Antibody Fv variants against a Thermoprotei transcription elongation factor

The target was a transcription elongation factor from the archaeal class Thermoprotei, or possibly one domain of it.

Target sequence: MGRRKKRRKIQKRVVRIPSVFQCPNCGSVSLSVEFSKADEPGYKTARISCGRCGLRAEYPSPVPDLYQAVDVYNKFIDLFEEGRIQVTFEKPSTGEGAAEEAGESGEGS

Starting Fv: VH: QVQLVQSGAEVKKPGASVKVSCKASGYNSYISKLNWVRQAPGQGLEWMGWIRTINDKTDYAQKVQGRVTMTADTSTSTAYMDLRSLRSDDTAVYYCARPIVDKTQGVIAVWGQGTTVTVSS VL: DIVMTQTPLSLSVTPGQPASISCKSSQSLLDSDGFNALYWYLQKPGQPPQLLIYEASNRFSGVPDRFSGSGSGTDFTLKISRVEAEDVGIYYCMQTDESPYTFGQGTKVEIK

Backbone model:
Amino acid sequence: MGRRKKRRKIQKRVVRIPSVFQCPNCGSVSLSVEFSKADEPGYKTARISCGRCGLRAEYPSPVPDLYQAVDVYNKFIDLFEEGRIQVTFEKPSTGEGAAEEAGESGEGS
Amino acid sequence: QVQLVQSGAEVKKPGASVKVSCKASGYNSYISKLNWVRQAPGQGLEWMGWIRTINDKTDYAQKVQGRVTMTADTSTSTAYMDLRSLRSDDTAVYYCARPIVDKTQGVIAVWGQGTTVTVSS
Amino acid sequence: DIVMTQTPLSLSVTPGQPASISCKSSQSLLDSDGFNALYWYLQKPGQPPQLLIYEASNRFSGVPDRFSGSGSGTDFTLKISRVEAEDVGIYYCMQTDESPYTFGQGTKVEIK
């Protein structure tokens, strides 16, 4: 019975995969991954952005079409924490940020 | 603008344990990953390990594997390094260090002031 | 473990003169994404380390431009174009390419 440490779970048994993740820069649950078609068939490109702190990154290589946002997110946090990915910042959302549109709260991608 | 403030100096006997704290303060005090590095008197820097708060992972240097536990409490922005079964060669200044983004990269640039741990019989 | 070897271990410099410190790693620090996982730190007496250079050649914000880093793979150099009194201390290279992270032995720089 040695399971005393706090366990973090990516939400795994919901109808939808989470559309936002915890940002490794600011800690807010505001990080999203967006996919676009790549030139290579069977692949797509990924962009990462944080709605709170304005962090942006391009994932360094195309990923297979089967990749989900969580797969990119997991690899991104490794790259970010190791300083192995370039990031930029856009101006973050102004105000409290509490006015995220109602249609997005609690819904997966 | 973020600062890491560590707990005060400790004097211990061999066989005891020590728990050093590292608290982030200032703007954006979130701790996603924290490194621990020690420096024995007159010696160079020695990495001890890191803790990542997002996924409960740790990575420990072999020399302290089995004797160290690194933890974090994100609600208080505080991390802890617990070193057990102390020996005289554990006498060192213990630092915590974290990344901050510079230009386009996360870089390990923010260091605590250091905590002196003296282990003497 | 990646061994980081610094030369020289001690350097005495006339004020205003250049200084150069070498750091060699036992294996390449150039990862598959094109980053050299190599840092340079200065530790002034009684202080924690402070970052000078990351990714072998990128100057940390606020670091004077008299500091420059170069090299790739296994051979890296830190240069100080004009050493000033405030530059006194011990310089360390560090790799983060693989666990455990390791430091060079340090290079003590002092003014003669």

The site comprised a loop at Q22–G27, a helix with acidic and hydrophobic side chains at Y73–E82, and the following loop, G83–F89. Target residues have no prefix here, while H: and L: mark the binder's heavy and light chains, each numbered sequentially. Nothing was measured in a lab: all structures and outcomes were computed predictions. Each design was compared with the parent, meaning the best design up to that point.

1. H:Y30K was paired with L:F35Y. The tyrosine had hydrogen-bonded to Q22 and lain against P24, C26 and G27, while the phenylalanine had rested on R84. Predicted affinity turned out lower. The complex could not be placed reliably, so new contacts were unknown. Taking an aromatic ring off the P24 loop was a plausible cause, but the edits were not separated.

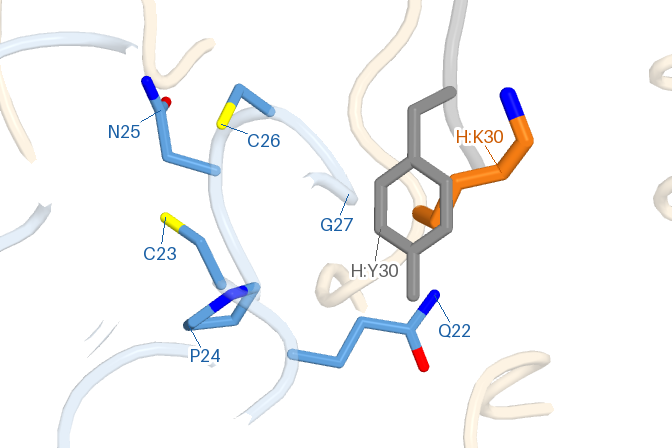
H:Y30K overlaid on the parent's pose near Q22–G27, with the old side chain gray, the new one orange and target residues blue. Only one of the repeated predictions is pictured each time, with dashes for its possible hydrogen bonds; a bond that most other predictions lack is treated as absent in the text.

2. H:N28Y replaced a CDR-H1 asparagine that had hydrogen-bonded to the N25 backbone. With it, the design ranked below the parent in predicted binding. No dependable pose emerged, so the idea that the ring was too bulky remained a guess.

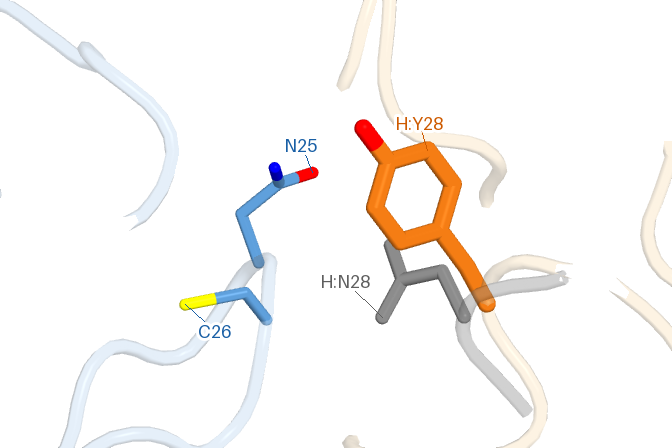
H:N28Y overlaid on the parent's pose, beside N25 and C26.

3. H:G106I changed a CDR-H3 glycine that had only grazed F80 and G83. It was a large improvement for predicted binding, and this design became the parent. Isoleucine nestled against F80, G83 and V87, probably burying hydrophobic surface that glycine had left uncovered. The pose shifted, and H:K33 gained a hydrogen bond to the E81 backbone. The gain came despite lost contacts between H:Y30 and Q22, H:R52 and E81, and H:V101 and F80.

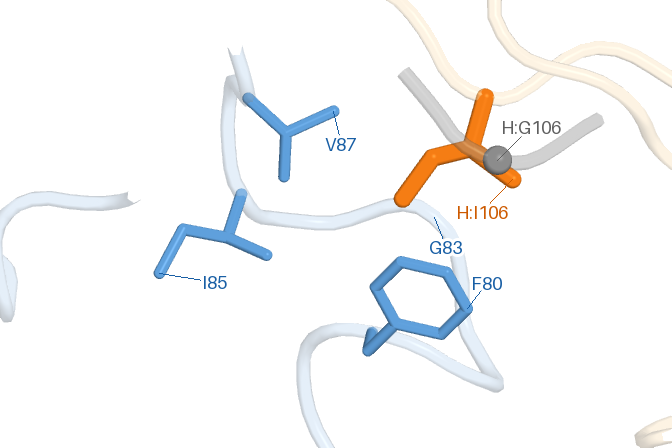
H:G106I with F80, G83, I85 and V87.

4. H:N55R came with L:D33N. The CDR-H2 asparagine had just brushed D78, and the CDR-L1 aspartate had held no stable contact. The computed effect on binding was favorable, and both edits were carried forward. H:R55 formed a salt bridge with D78, L:N33 hydrogen-bonded to the R84 backbone, and H:Y30 regained its bond to Q22, though H:S32 lost one to E81. Both edits made the binder more positive, which may have suited the acidic helix, but neither could be credited alone.

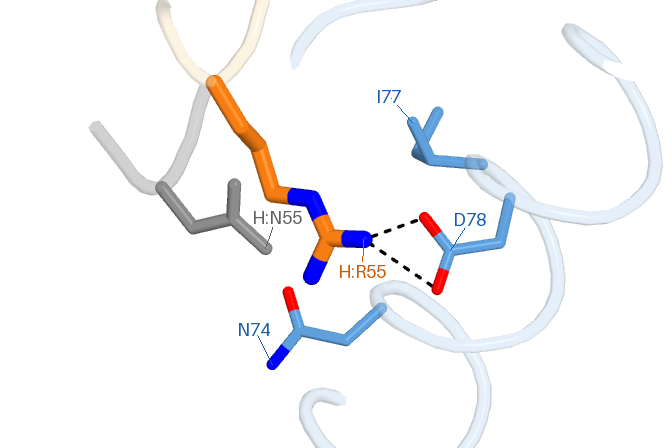
H:N55R with N74, I77 and D78.

5. H:N28E was combined with L:D31R. In this parent, H:N28 had leaned on N25 and hydrogen-bonded to its backbone and side chain, while L:D31 had made only glancing contact with R84. The predicted binding call was a large loss. H:E28 found no steady partner. L:R31 bonded to the E82 and G83 backbones but pressed its positive charge against R84, and L:N33 lost its bond there. Charge repulsion was a likely contributor, although the glutamate may also have hurt.

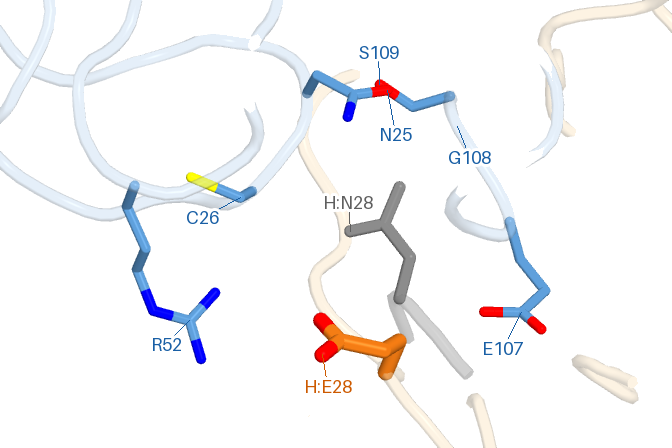
H:N28E with the target's N25, C26, R52 and E107–S109.

6. H:N28G removed the side chain that had bonded to N25. Predicted affinity was essentially unchanged, and the parent was kept. Glycine made no lasting contact, but H:Y30 now lay against N25 and H:I54 against Q22. Either the asparagine's hydrogen bonds were worth little, or the new packing made up for them.

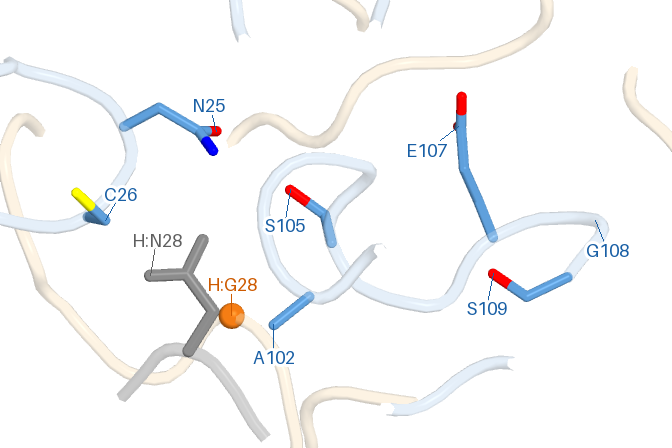
H:N28G with N25, C26 and C-terminal target residues including E107–S109.

7. H:Y30W was paired with L:D97K. The tyrosine had bonded to Q22 and covered P24, C26 and G27, and L:D97 in CDR-L3 had bonded to R84 through its own backbone. The design ranked alongside the parent in predicted binding and was not adopted. Tryptophan covered the same loop, trading the Q22 hydrogen bond for packing. Lysine kept the backbone bond, and L:F35 settled onto R84. Each edit seemed to preserve the essential feature: an aromatic face in one case, a main-chain contact in the other.

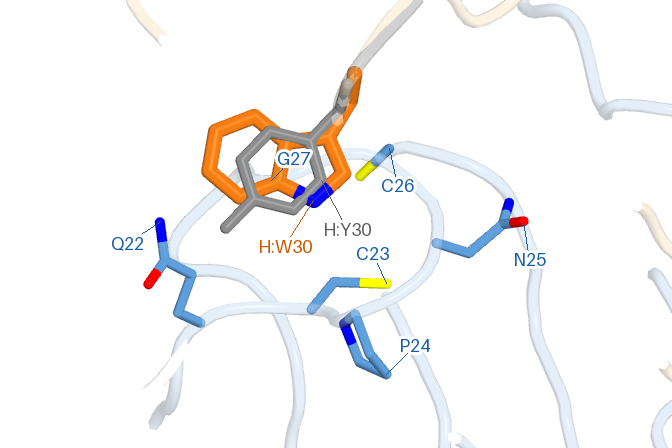
H:Y30W with the Q22–G27 loop.

8. H:N28R put arginine in place of the asparagine that had held N25. It was a setback for predicted binding. The long side chain left N25 and lay against F89 instead. Since glycine had given up N25 without penalty, while tyrosine had also fared worse, awkward bulk was a likelier explanation than the missing hydrogen bonds.

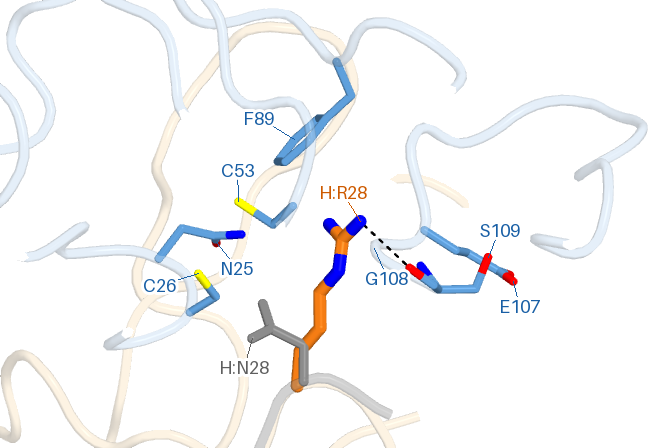
H:N28R with N25, C26, C53, F89 and E107–S109.

9. H:S32R replaced a CDR-H1 serine that had sat against P24 and bonded to its backbone. The modelled effect on binding was unfavorable. Arginine hydrogen-bonded to N25 and reached E101 for a salt bridge, but the pose moved. H:Y30 lost its Q22 bond, and H:R52 switched from E82 to D78. The small serine probably allowed a close fit at P24 that the new polar contacts could not replace.

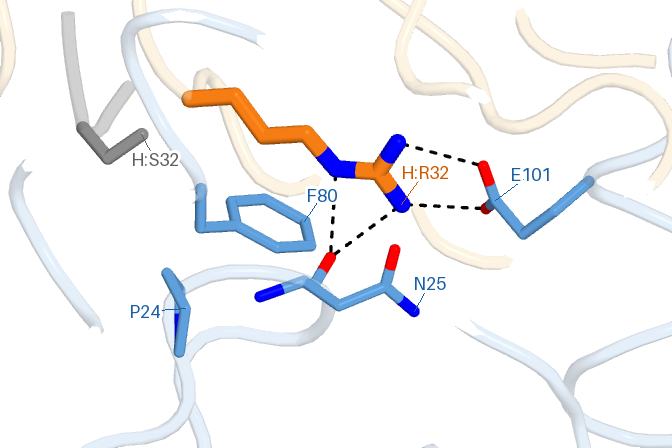
H:S32R with P24, N25, F80 and E101.

10. H:K33Y changed a CDR-H1 lysine that had lain along E81 and bonded to its backbone. The predicted binding call was no real change, so the parent stayed. Tyrosine still rested on E81, without the hydrogen bond. H:I54 gained contact with Q22 as H:Y30 slipped off P24, and these small exchanges may have cancelled out.

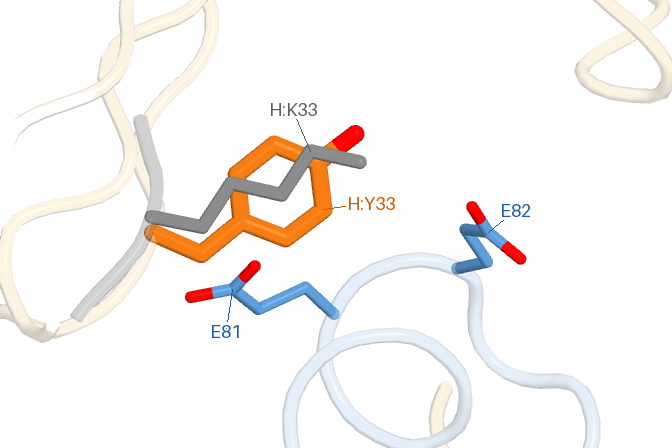
H:K33Y with E81 and E82.

11. H:N28D came with L:T96I. The asparagine had bonded to N25, and the CDR-L3 threonine had scarcely reached R84. Predicted affinity turned out far lower. Aspartate held no steady contact, and isoleucine only skimmed E82 and R84. In the shifted pose, H:I106 left V87, H:K33 lost its E81 backbone bond, and H:R52 traded E82 for D78. That wider disturbance probably mattered, but the contacts did not reveal which edit caused it.

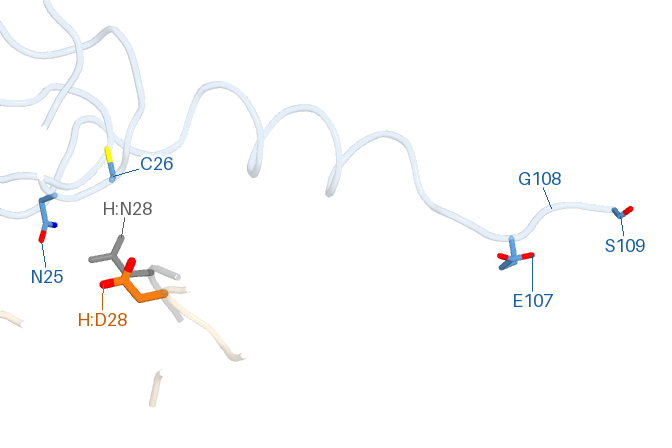
H:N28D with N25, C26 and E107–S109.

12. H:K33Q was combined with L:A37L. The lysine had packed against E81 and bonded to its backbone, while the CDR-L1 alanine had made no consistent contact. With these edits, the design ranked above the parent in predicted binding and replaced it. Glutamine kept the backbone bond, and leucine joined L:F35 against R84. The pose shifted: H:R52 exchanged its E82 salt bridge for a bond to the E81 backbone and H:I54 reached Q22, while H:Y30 left P24 and H:I106 left G83. Better packing around the long R84 side chain was a plausible reason for the gain, though leucine was never tested alone.

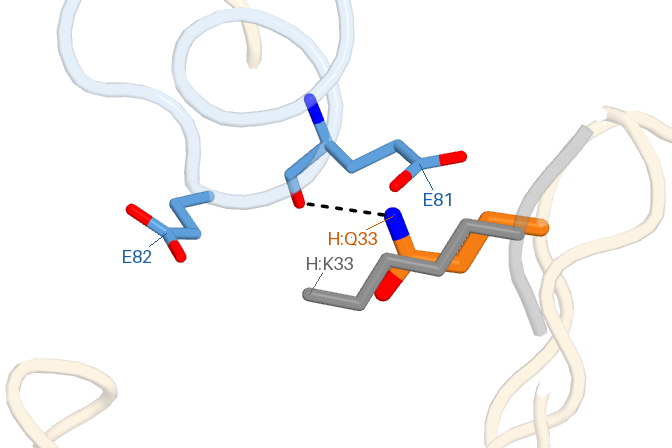
H:K33Q with E81 and E82.

13. H:Y27R was paired with H:R55N. The CDR-H1 tyrosine had lacked a steady partner, whereas H:R55 had formed salt bridges with D78 and E81, touched I77 and bonded to the N74 backbone. The pair was neutral for predicted binding and was not carried forward. H:R27 also found no partner, and H:N55 only brushed I77 and D78. However, H:S32 and H:Q33 gained hydrogen bonds to E81, and H:Y30 returned to P24. These may have compensated, or the salt bridges may have mattered less than they appeared to.

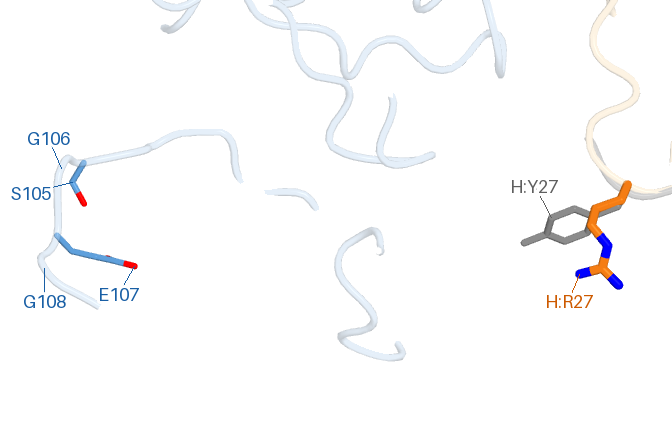
H:Y27R with S105–G108.

14. H:N28T came with H:V101F. The asparagine had bonded to N25, and the CDR-H3 valine had sat against V87 and F89. The computed effect on binding was strongly unfavorable. Threonine lost hold of N25, while phenylalanine touched the same residues as valine. The pose shifted, separating H:I106 from V87 and H:S32 from its packing against P24, and breaking the bond from H:R52 to the E81 backbone. The larger ring may have crowded the hydrophobic patch, but threonine could have shared the blame.

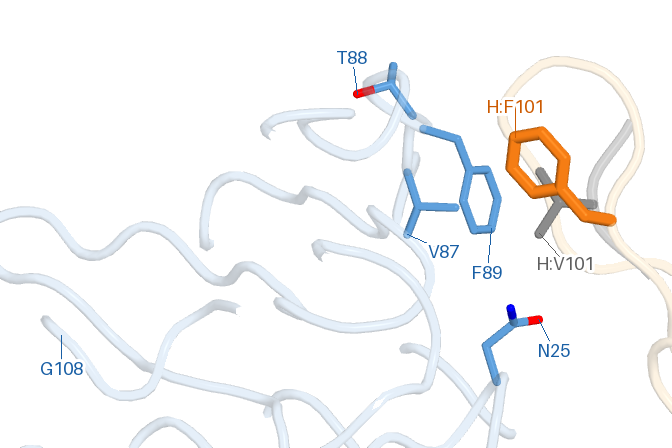
H:V101F with N25, V87, T88, F89 and G108.

The best overall was design 12, which carried H:K33Q, H:N55R, H:G106I, L:D33N and L:A37L. Its predicted binding was far better than the start's, and its interface was modelled with confidence.

Final Fv: VH: QVQLVQSGAEVKKPGASVKVSCKASGYNSYISQLNWVRQAPGQGLEWMGWIRTIRDKTDYAQKVQGRVTMTADTSTSTAYMDLRSLRSDDTAVYYCARPIVDKTQIVIAVWGQGTTVTVSS VL: DIVMTQTPLSLSVTPGQPASISCKSSQSLLDSNGFNLLYWYLQKPGQPPQLLIYEASNRFSGVPDRFSGSGSGTDFTLKISRVEAEDVGIYYCMQTDESPYTFGQGTKVEIK

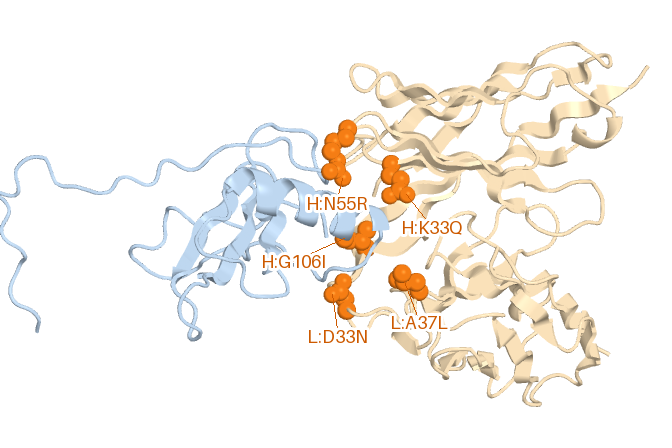
The final complex, with the target pale blue, the binder pale orange and side chains that differ from the start as orange spheres.

The predictions most clearly favored aliphatic packing on the F80, V87 and F89 patch, with isoleucine at H:106 and valine at H:101, beside the backbone bond from H:T104 to V87. On the Q22–G27 loop, they favored an aromatic at H:30, a small serine at H:32, and asparagine or glycine at H:28.

Along the helix, the best design placed hydrophobic H:I54 on I77 and hydrogen-bond donors at H:33, H:52 and H:55 near E81 and D78, although H:33 and H:55 tolerated alternatives. It surrounded R84 with nonpolar L:F35 and L:L37 and acidic L:D31 and L:D97, the last of which also accepted lysine in a paired edit.

The predictions argued against bulky side chains at H:28 and arginine at H:32. With less certainty, because these edits came in pairs, they also disfavored lysine at H:30, arginine at L:31, phenylalanine at H:101, and acidic residues or threonine at H:28.